The surface this binder covers, on a helix-turn-helix domain-containing protein from Pseudomonadota, runs from a long N-terminal loop across the end of one helix and along the C-terminal helix. It mixes hydrophobic patches with charged and polar side chains.

Target sequence: MLTWNMTEIGSGADAPTGKHATILKAFLEGRSLNRFEAEALHDHCLNSTVSALQNNFGIVIDRHREKVPCVNGKASTSVNRYRLNAKPANVKRARDTLALMTKQRASK

The starting design, a helical minibinder of 72 residues and our first baseline: SKKAYKQKIKLFIVNLKYGADDEEIAKGIAKVIAKNLGKGAEKKFLSLSKSERRKAVKELVAFFEKKLKALQ

Modelled complex:
């Protein structure tokens, strides 16, 4: 049996932030988001938030490229559109994670 | 603090308890294991077969549920 070092959780385990909860809630409500839409949720670096949800909390986020017109309409830019992976285990993990984030933030 | 430590345990349990049978989920769980238990544990988890990962997840959940109960 491999030694798991099960006596303590290491310092690398990051606490969730309010931004994590806001973006996760949007995904659980069925929204997909690109970085421009995330600005309305006050997330100015959506790719970092998605990375944290995946790497710190084990929540799988699907992504697909899409083209978005630039301001003048002359050109487009390619961005990721993010969506919560719909597998039941992933959704359940996401819901429980959000519940803990909300409970933690309500505590003083 | 004791409260913050309990929350880390609760999050880790939540991260693990629905399993890692899907390979993409397993990759994410391996990174969570690295952050909580270190890179050695991540490497071990990734080396496991699907059935061994199932057992490992159950063992980790049981251990940390017991630890959380002892902190109540």
């Amino acid at each position: 049996m491999l030694t798991w070092n099960m006596t303590e959780i290491g310092s690398g385990a990051d606490a969730p932030t309010g931004k994590h909860a806001t973006i996760l809630k949007a995904f659980l409500e069925g929204r997909s988001l690109n970085r421009f839409e995330a600005e309305a949720l006050h997330d100015h670096c959506l790719n970092s938030t998605v990375s944290a949800l995946q790497n710190n909390f084990g929540i799988v986020i699907d992504r697909h490229r899409e083209k978005v017109p630039c301001v003048n309409g002359k050109a487009s830019t390619s961005v990721n559109r993010y969506r919560l992976n719909a597998k039941p285990a992933n959704v359940k993990r996401a819901r429980d994670t959000l519940a803990l984030m909300t409970k933690q933030r309500a505590s003083k | 603090s004791k409260k913050a430590y309990k929350q880390k345990i609760k999050l880790f349990i939540v991260n693990l308890k629905y399993g890692a049978d899907d390979e993409e989920i397993a990759k994410g769980i391996a990174k969570v294991i690295a952050k909580n238990l270190g890179k050695g544990a991540e490497k071990k988890f990734l080396s496991l077969s699907k059935s061994e990962r199932r057992k490992a997840v159950k063992e980790l959940v049981a251990f940390f549920e017991k630890k959380l109960k002892a902190l109540q």

Every structure and every effect on binding described here is computed, not measured.

What happens when F64Y adds a hydroxyl to a ring in the binder's fourth helix? The variant is expected to bind about as well as the baseline. Tyrosine keeps the contact with target I9, touches target M6 and hydrogen-bonds to its backbone. Losses elsewhere, including the salt bridge from binder K35 to target D14, may offset this. F64 stays.

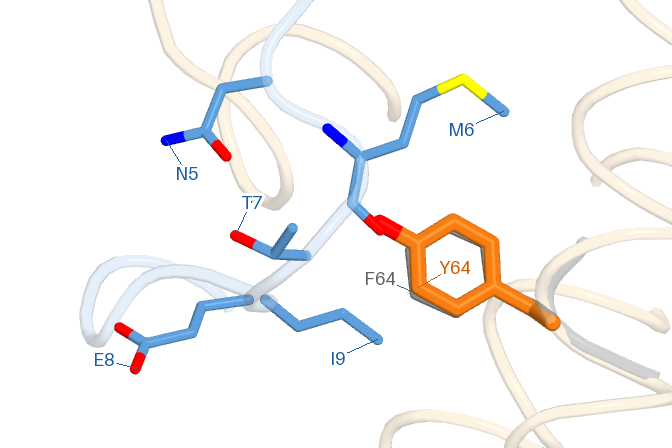
F64Y beside target M6, T7 and I9, with the old side chain in gray, the new one in orange and target residues in blue. Dashes in these pictures mark polar contacts in a single prediction; the text goes by what most predictions agree on, which may be fewer bonds.

How does Y18W fare, in the loop after the binder's first helix? It is expected to be a much weaker binder. The tyrosine lies against target A89, K92, R93 and D96 and hydrogen-bonds to D96. Tryptophan is bulkier and lacks the hydroxyl, either of which could matter, but the variant cannot be placed reliably on the target.

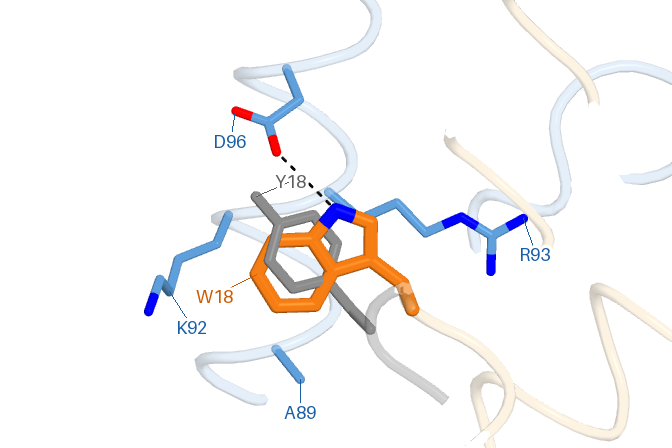
Y18W with target A89, K92, R93 and D96.

What about G19R/V32T/K67F? Predicted binding is far weaker, and the complex is too uncertain to read. In the baseline, the backbone of binder G19 hydrogen-bonds to target R93, binder V32 rests on target N56 and F57, and binder K67 bonds to the backbone of target T7. An arginine near R93, a more polar neighbor for F57 and the loss of lysine's amine are all plausible costs that cannot be separated here.

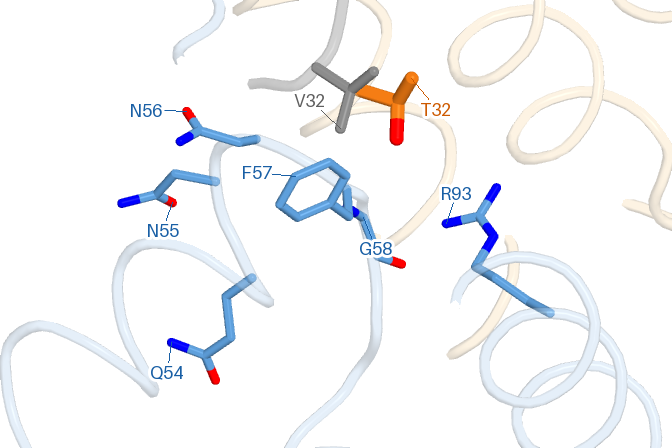
V32T near target N56, F57 and R93.

What does V14L do in the first helix? The result is expected to be a weaker binder. Leucine touches target D96, T97 and L100 just as valine does, while binder K8, V32 and K35 lose contacts. The extra bulk may nudge the binder out of position without finding a new partner.

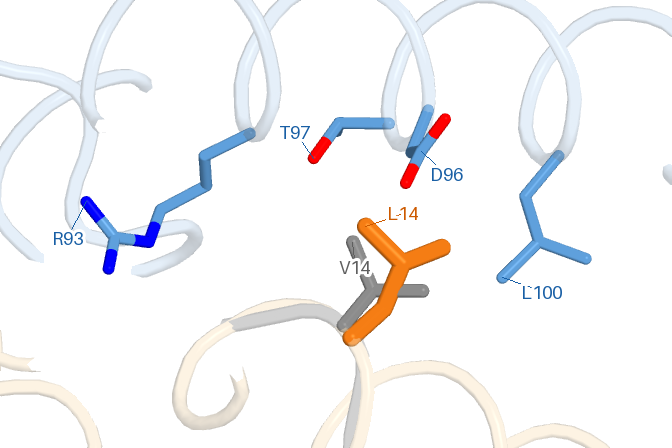
V14L facing target D96, T97 and L100.

Does Y5T, earlier in that helix, make a difference? Expected binding is about the same, so Y5 remains. The tyrosine only grazes target T7, E8 and I9, and threonine makes no lasting contact, which suggests that little depends on this ring.

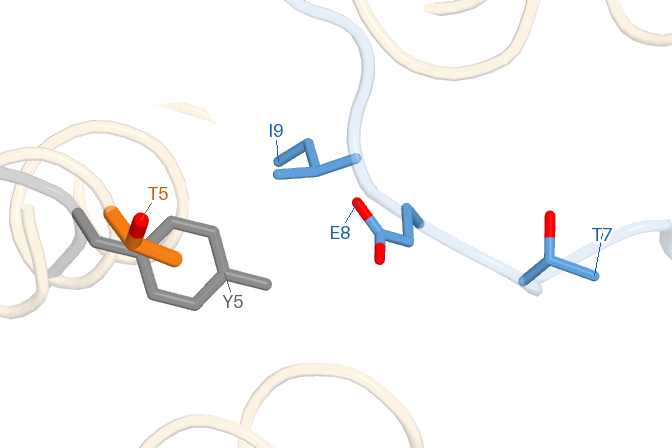
Y5T alongside target T7, E8 and I9.

And L11F, also in the first helix? This variant is expected to be a stronger binder and becomes the baseline. Leucine sits against target P16, F57 and L100. Phenylalanine keeps those neighbors and also reaches target T97 and M101, so its broad ring probably fills this largely hydrophobic patch more completely.

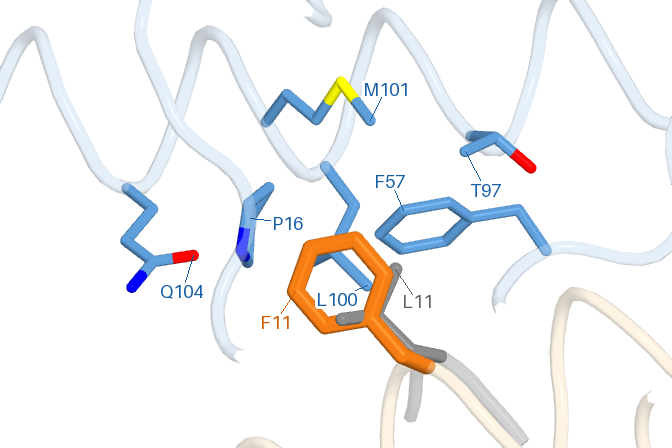
L11F among target P16, F57, T97, L100 and M101.

What follows from L16W, near the end of the same helix? A much weaker binder is expected. The leucine has no stable contact with the target, and tryptophan merely brushes target R93. Other contacts disappear, including the backbone hydrogen bond between binder N36 and target G10. The local contacts do not explain so large a drop, though the ring might disturb the binder's own packing.

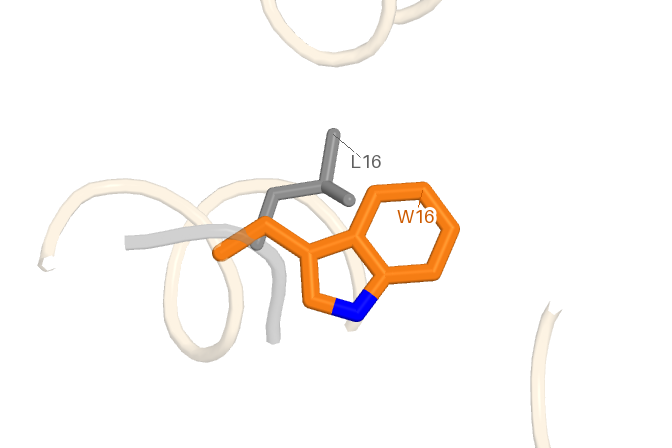
L16W, with no target residue close enough to be drawn.

What if N36G removes a side chain from the second helix? Predicted binding hardly moves, and N36 is retained. Packing against target I9 goes, but the hydrogen bond to target G10 survives because it joins the two backbones and needs no side chain.

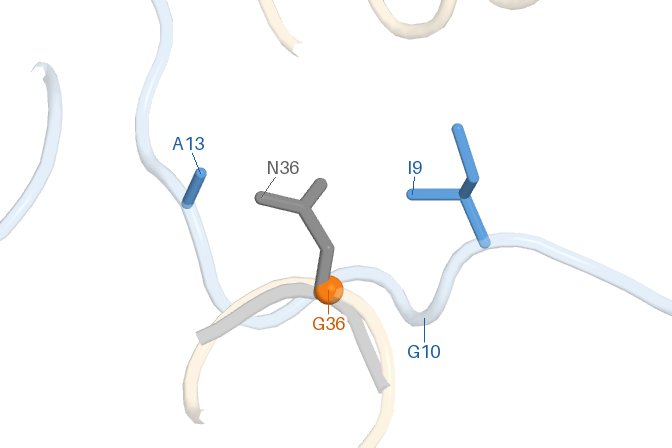
N36G next to target I9, G10 and A13.

How does the combination Y5M/K17Y/E24Q behave? It is expected to be a comparable binder and is not carried forward. Methionine still touches target I9 but gives up the hydrogen bonds that Y5 makes in this baseline. The new tyrosine only skims target R93. Glutamine removes a negative charge near target D62 but trades a salt bridge with target K87 for a hydrogen bond, effects that may cancel.

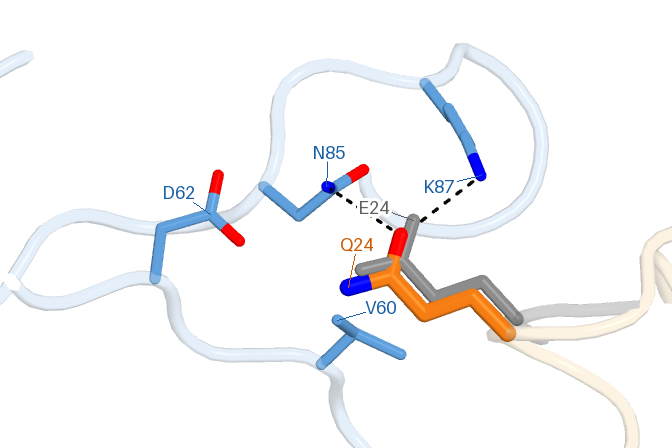
E24Q with target V60, D62, N85 and K87.

What comes of F63Y, in the fourth helix? No real change in binding is expected, and the baseline stands. Both rings lie on target M6, and the hydroxyl adds a hydrogen bond to its backbone. Such a bond may do little more than replace one with water.

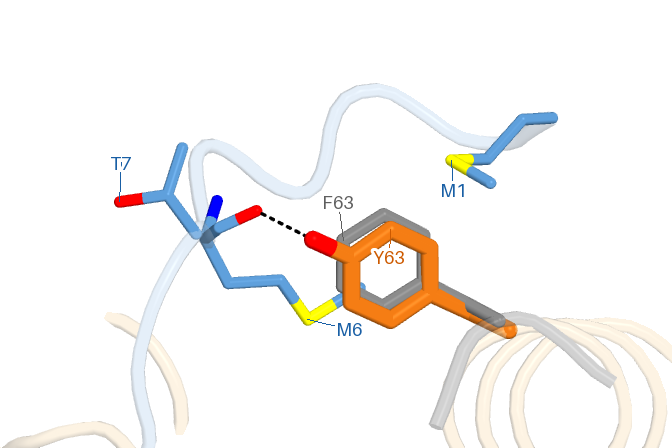
F63Y near target M1, M6 and T7.

Where does F11N/I25M/F63W lead? The variant is expected to be a far weaker binder, with no dependable bound structure. Putting a small polar asparagine against target P16, F57 and L100 is a likely cost. However, the other mutations alter side chains facing target K87, A89 and N90 on one side and target M6 on the other, so they may share the blame.

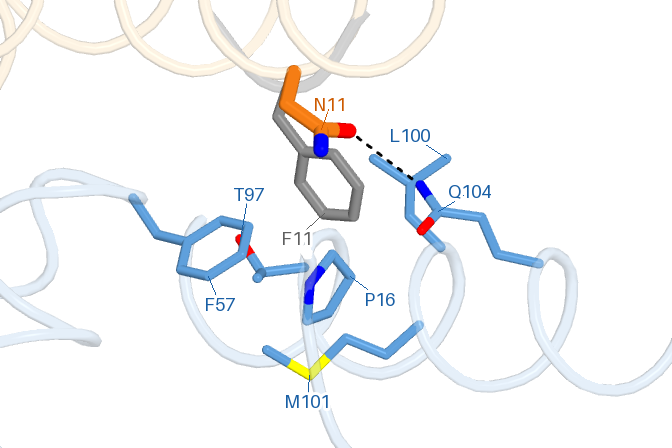
F11N amid target P16, F57, L100 and M101.

How about F11Y/I25D/G28N? Expected binding is weaker, despite new polar contacts. Tyrosine keeps the ring's packing and hydrogen-bonds to target Q104, aspartate forms a salt bridge with target K87, and asparagine bonds to the backbone of target G58. Meanwhile, the packing of binder I25 is lost, as is that of binder D22, E24 and K31. The new bonds may not repay those losses and the cost of stripping water from polar groups.

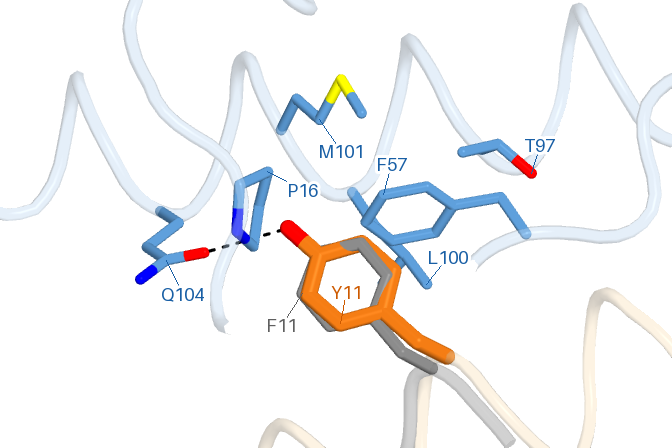
F11Y with target F57, L100, M101 and Q104.

What is the effect of N15D/E24I/I29W? The prediction is a much weaker binder whose position on the target is unresolved. In the baseline, binder N15 hydrogen-bonds to target T97 and the backbone of target F57, and aspartate lacks its amide donor. Isoleucine cannot reproduce the polar links from binder E24 to target N85 and K87, and tryptophan may crowd position 29. Any of these could be responsible.

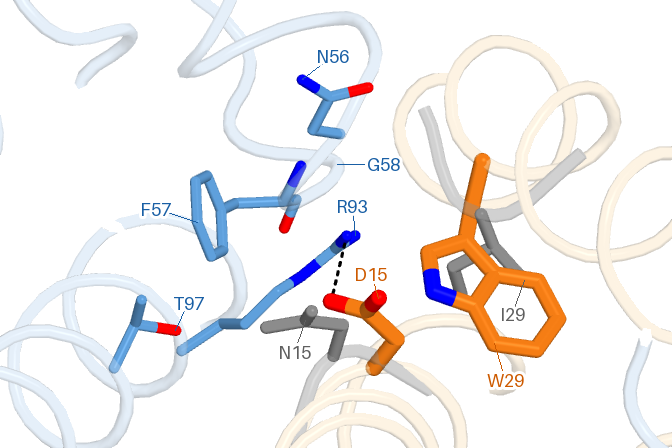
N15D/I29W near target F57, R93 and T97.

How does Q7T/F11L/V32L compare? It is expected to bind far more weakly. Threonine touches target Q104 without glutamine's hydrogen bond, binder L11 no longer reaches target M101, and binder L32 meets target F57 as valine does. Undoing L11F probably contributes, but the contacts do not fully account for the size of the drop.

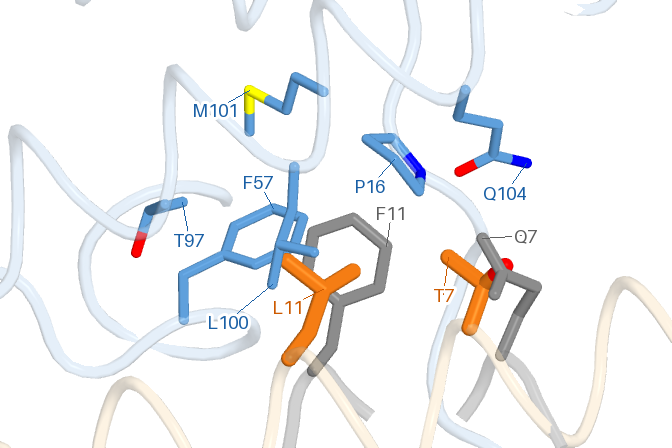
Q7T/F11L with target F57, M101 and Q104.

Does F45I, in the third helix, change anything? The variant is expected to be about as strong a binder as the baseline, which keeps F45. Either side chain rests against target W4, suggesting that this contact does not require an aromatic ring.

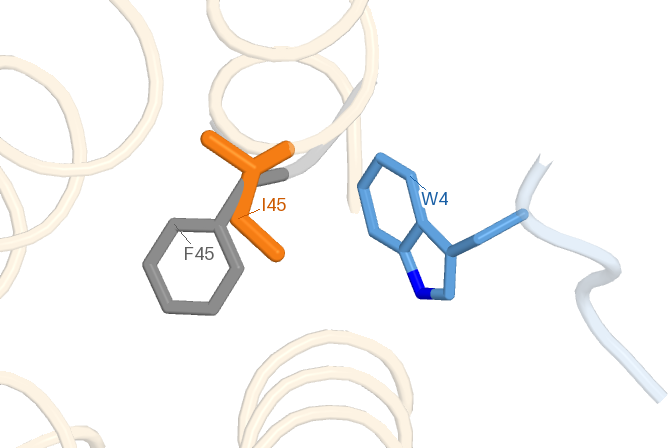
F45I beside target W4.

What does Q7N/I9L/K10E do to the first helix? The variant is expected to be a stronger binder and becomes the baseline. Binder N7 touches target Q104 and bonds to it through its own backbone, while binder L9 preserves the contact with target I9. Glutamate stays against target L100 and adds a hydrogen bond to Q104. Its charge may also suit target K103, which lies near binder K10 in the starting design, although no variant isolates this mutation.

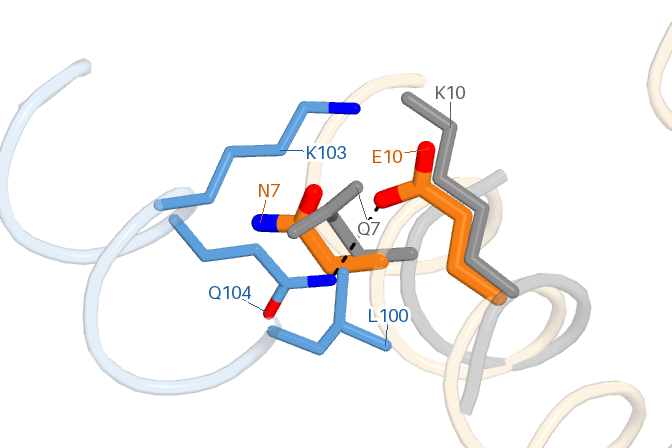
Q7N/K10E facing target L100, K103 and Q104.

The best design therefore carries Q7N/I9L/K10E/L11F and is expected to be a much stronger binder than the start, with a confidently predicted interface.

Final sequence: SKKAYKNKLEFFIVNLKYGADDEEIAKGIAKVIAKNLGKGAEKKFLSLSKSERRKAVKELVAFFEKKLKALQ

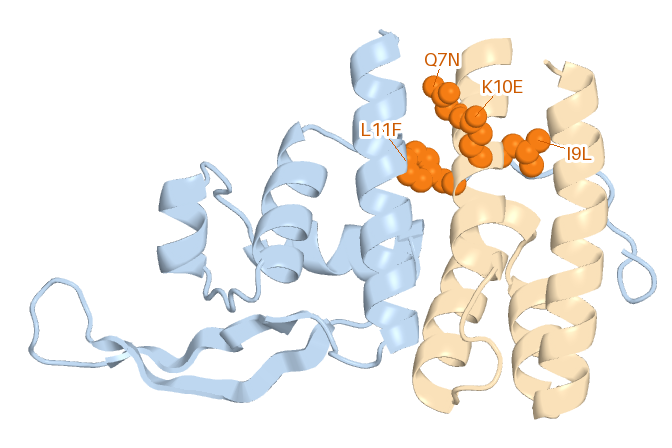
The whole final complex, with the target in pale blue, the binder in pale orange and the side chains that differ from the start as orange spheres.

For this target, the predictions favor phenylalanine at binder position 11, against target P16, F57, T97, L100 and M101. Around it, they favor valine over leucine at 14, tyrosine over tryptophan at 18, and N7, L9 and E10 as a group. Binder N15, I25 and V32 also line the interface, supplying an amide and aliphatic packing, though the evidence for keeping them comes only from combined mutations. Acidic binder residues at 22 and 24 pair with target K87, while hydrophobic ones at 45 and 60 cover target W4 and those at 12 and 64 cover target I9.

The predictions argue against tryptophan at 16 and against combinations that shrink position 11 or trade packing for polar contacts. Added hydroxyls at 63 and 64 are tolerated but bring no expected gain.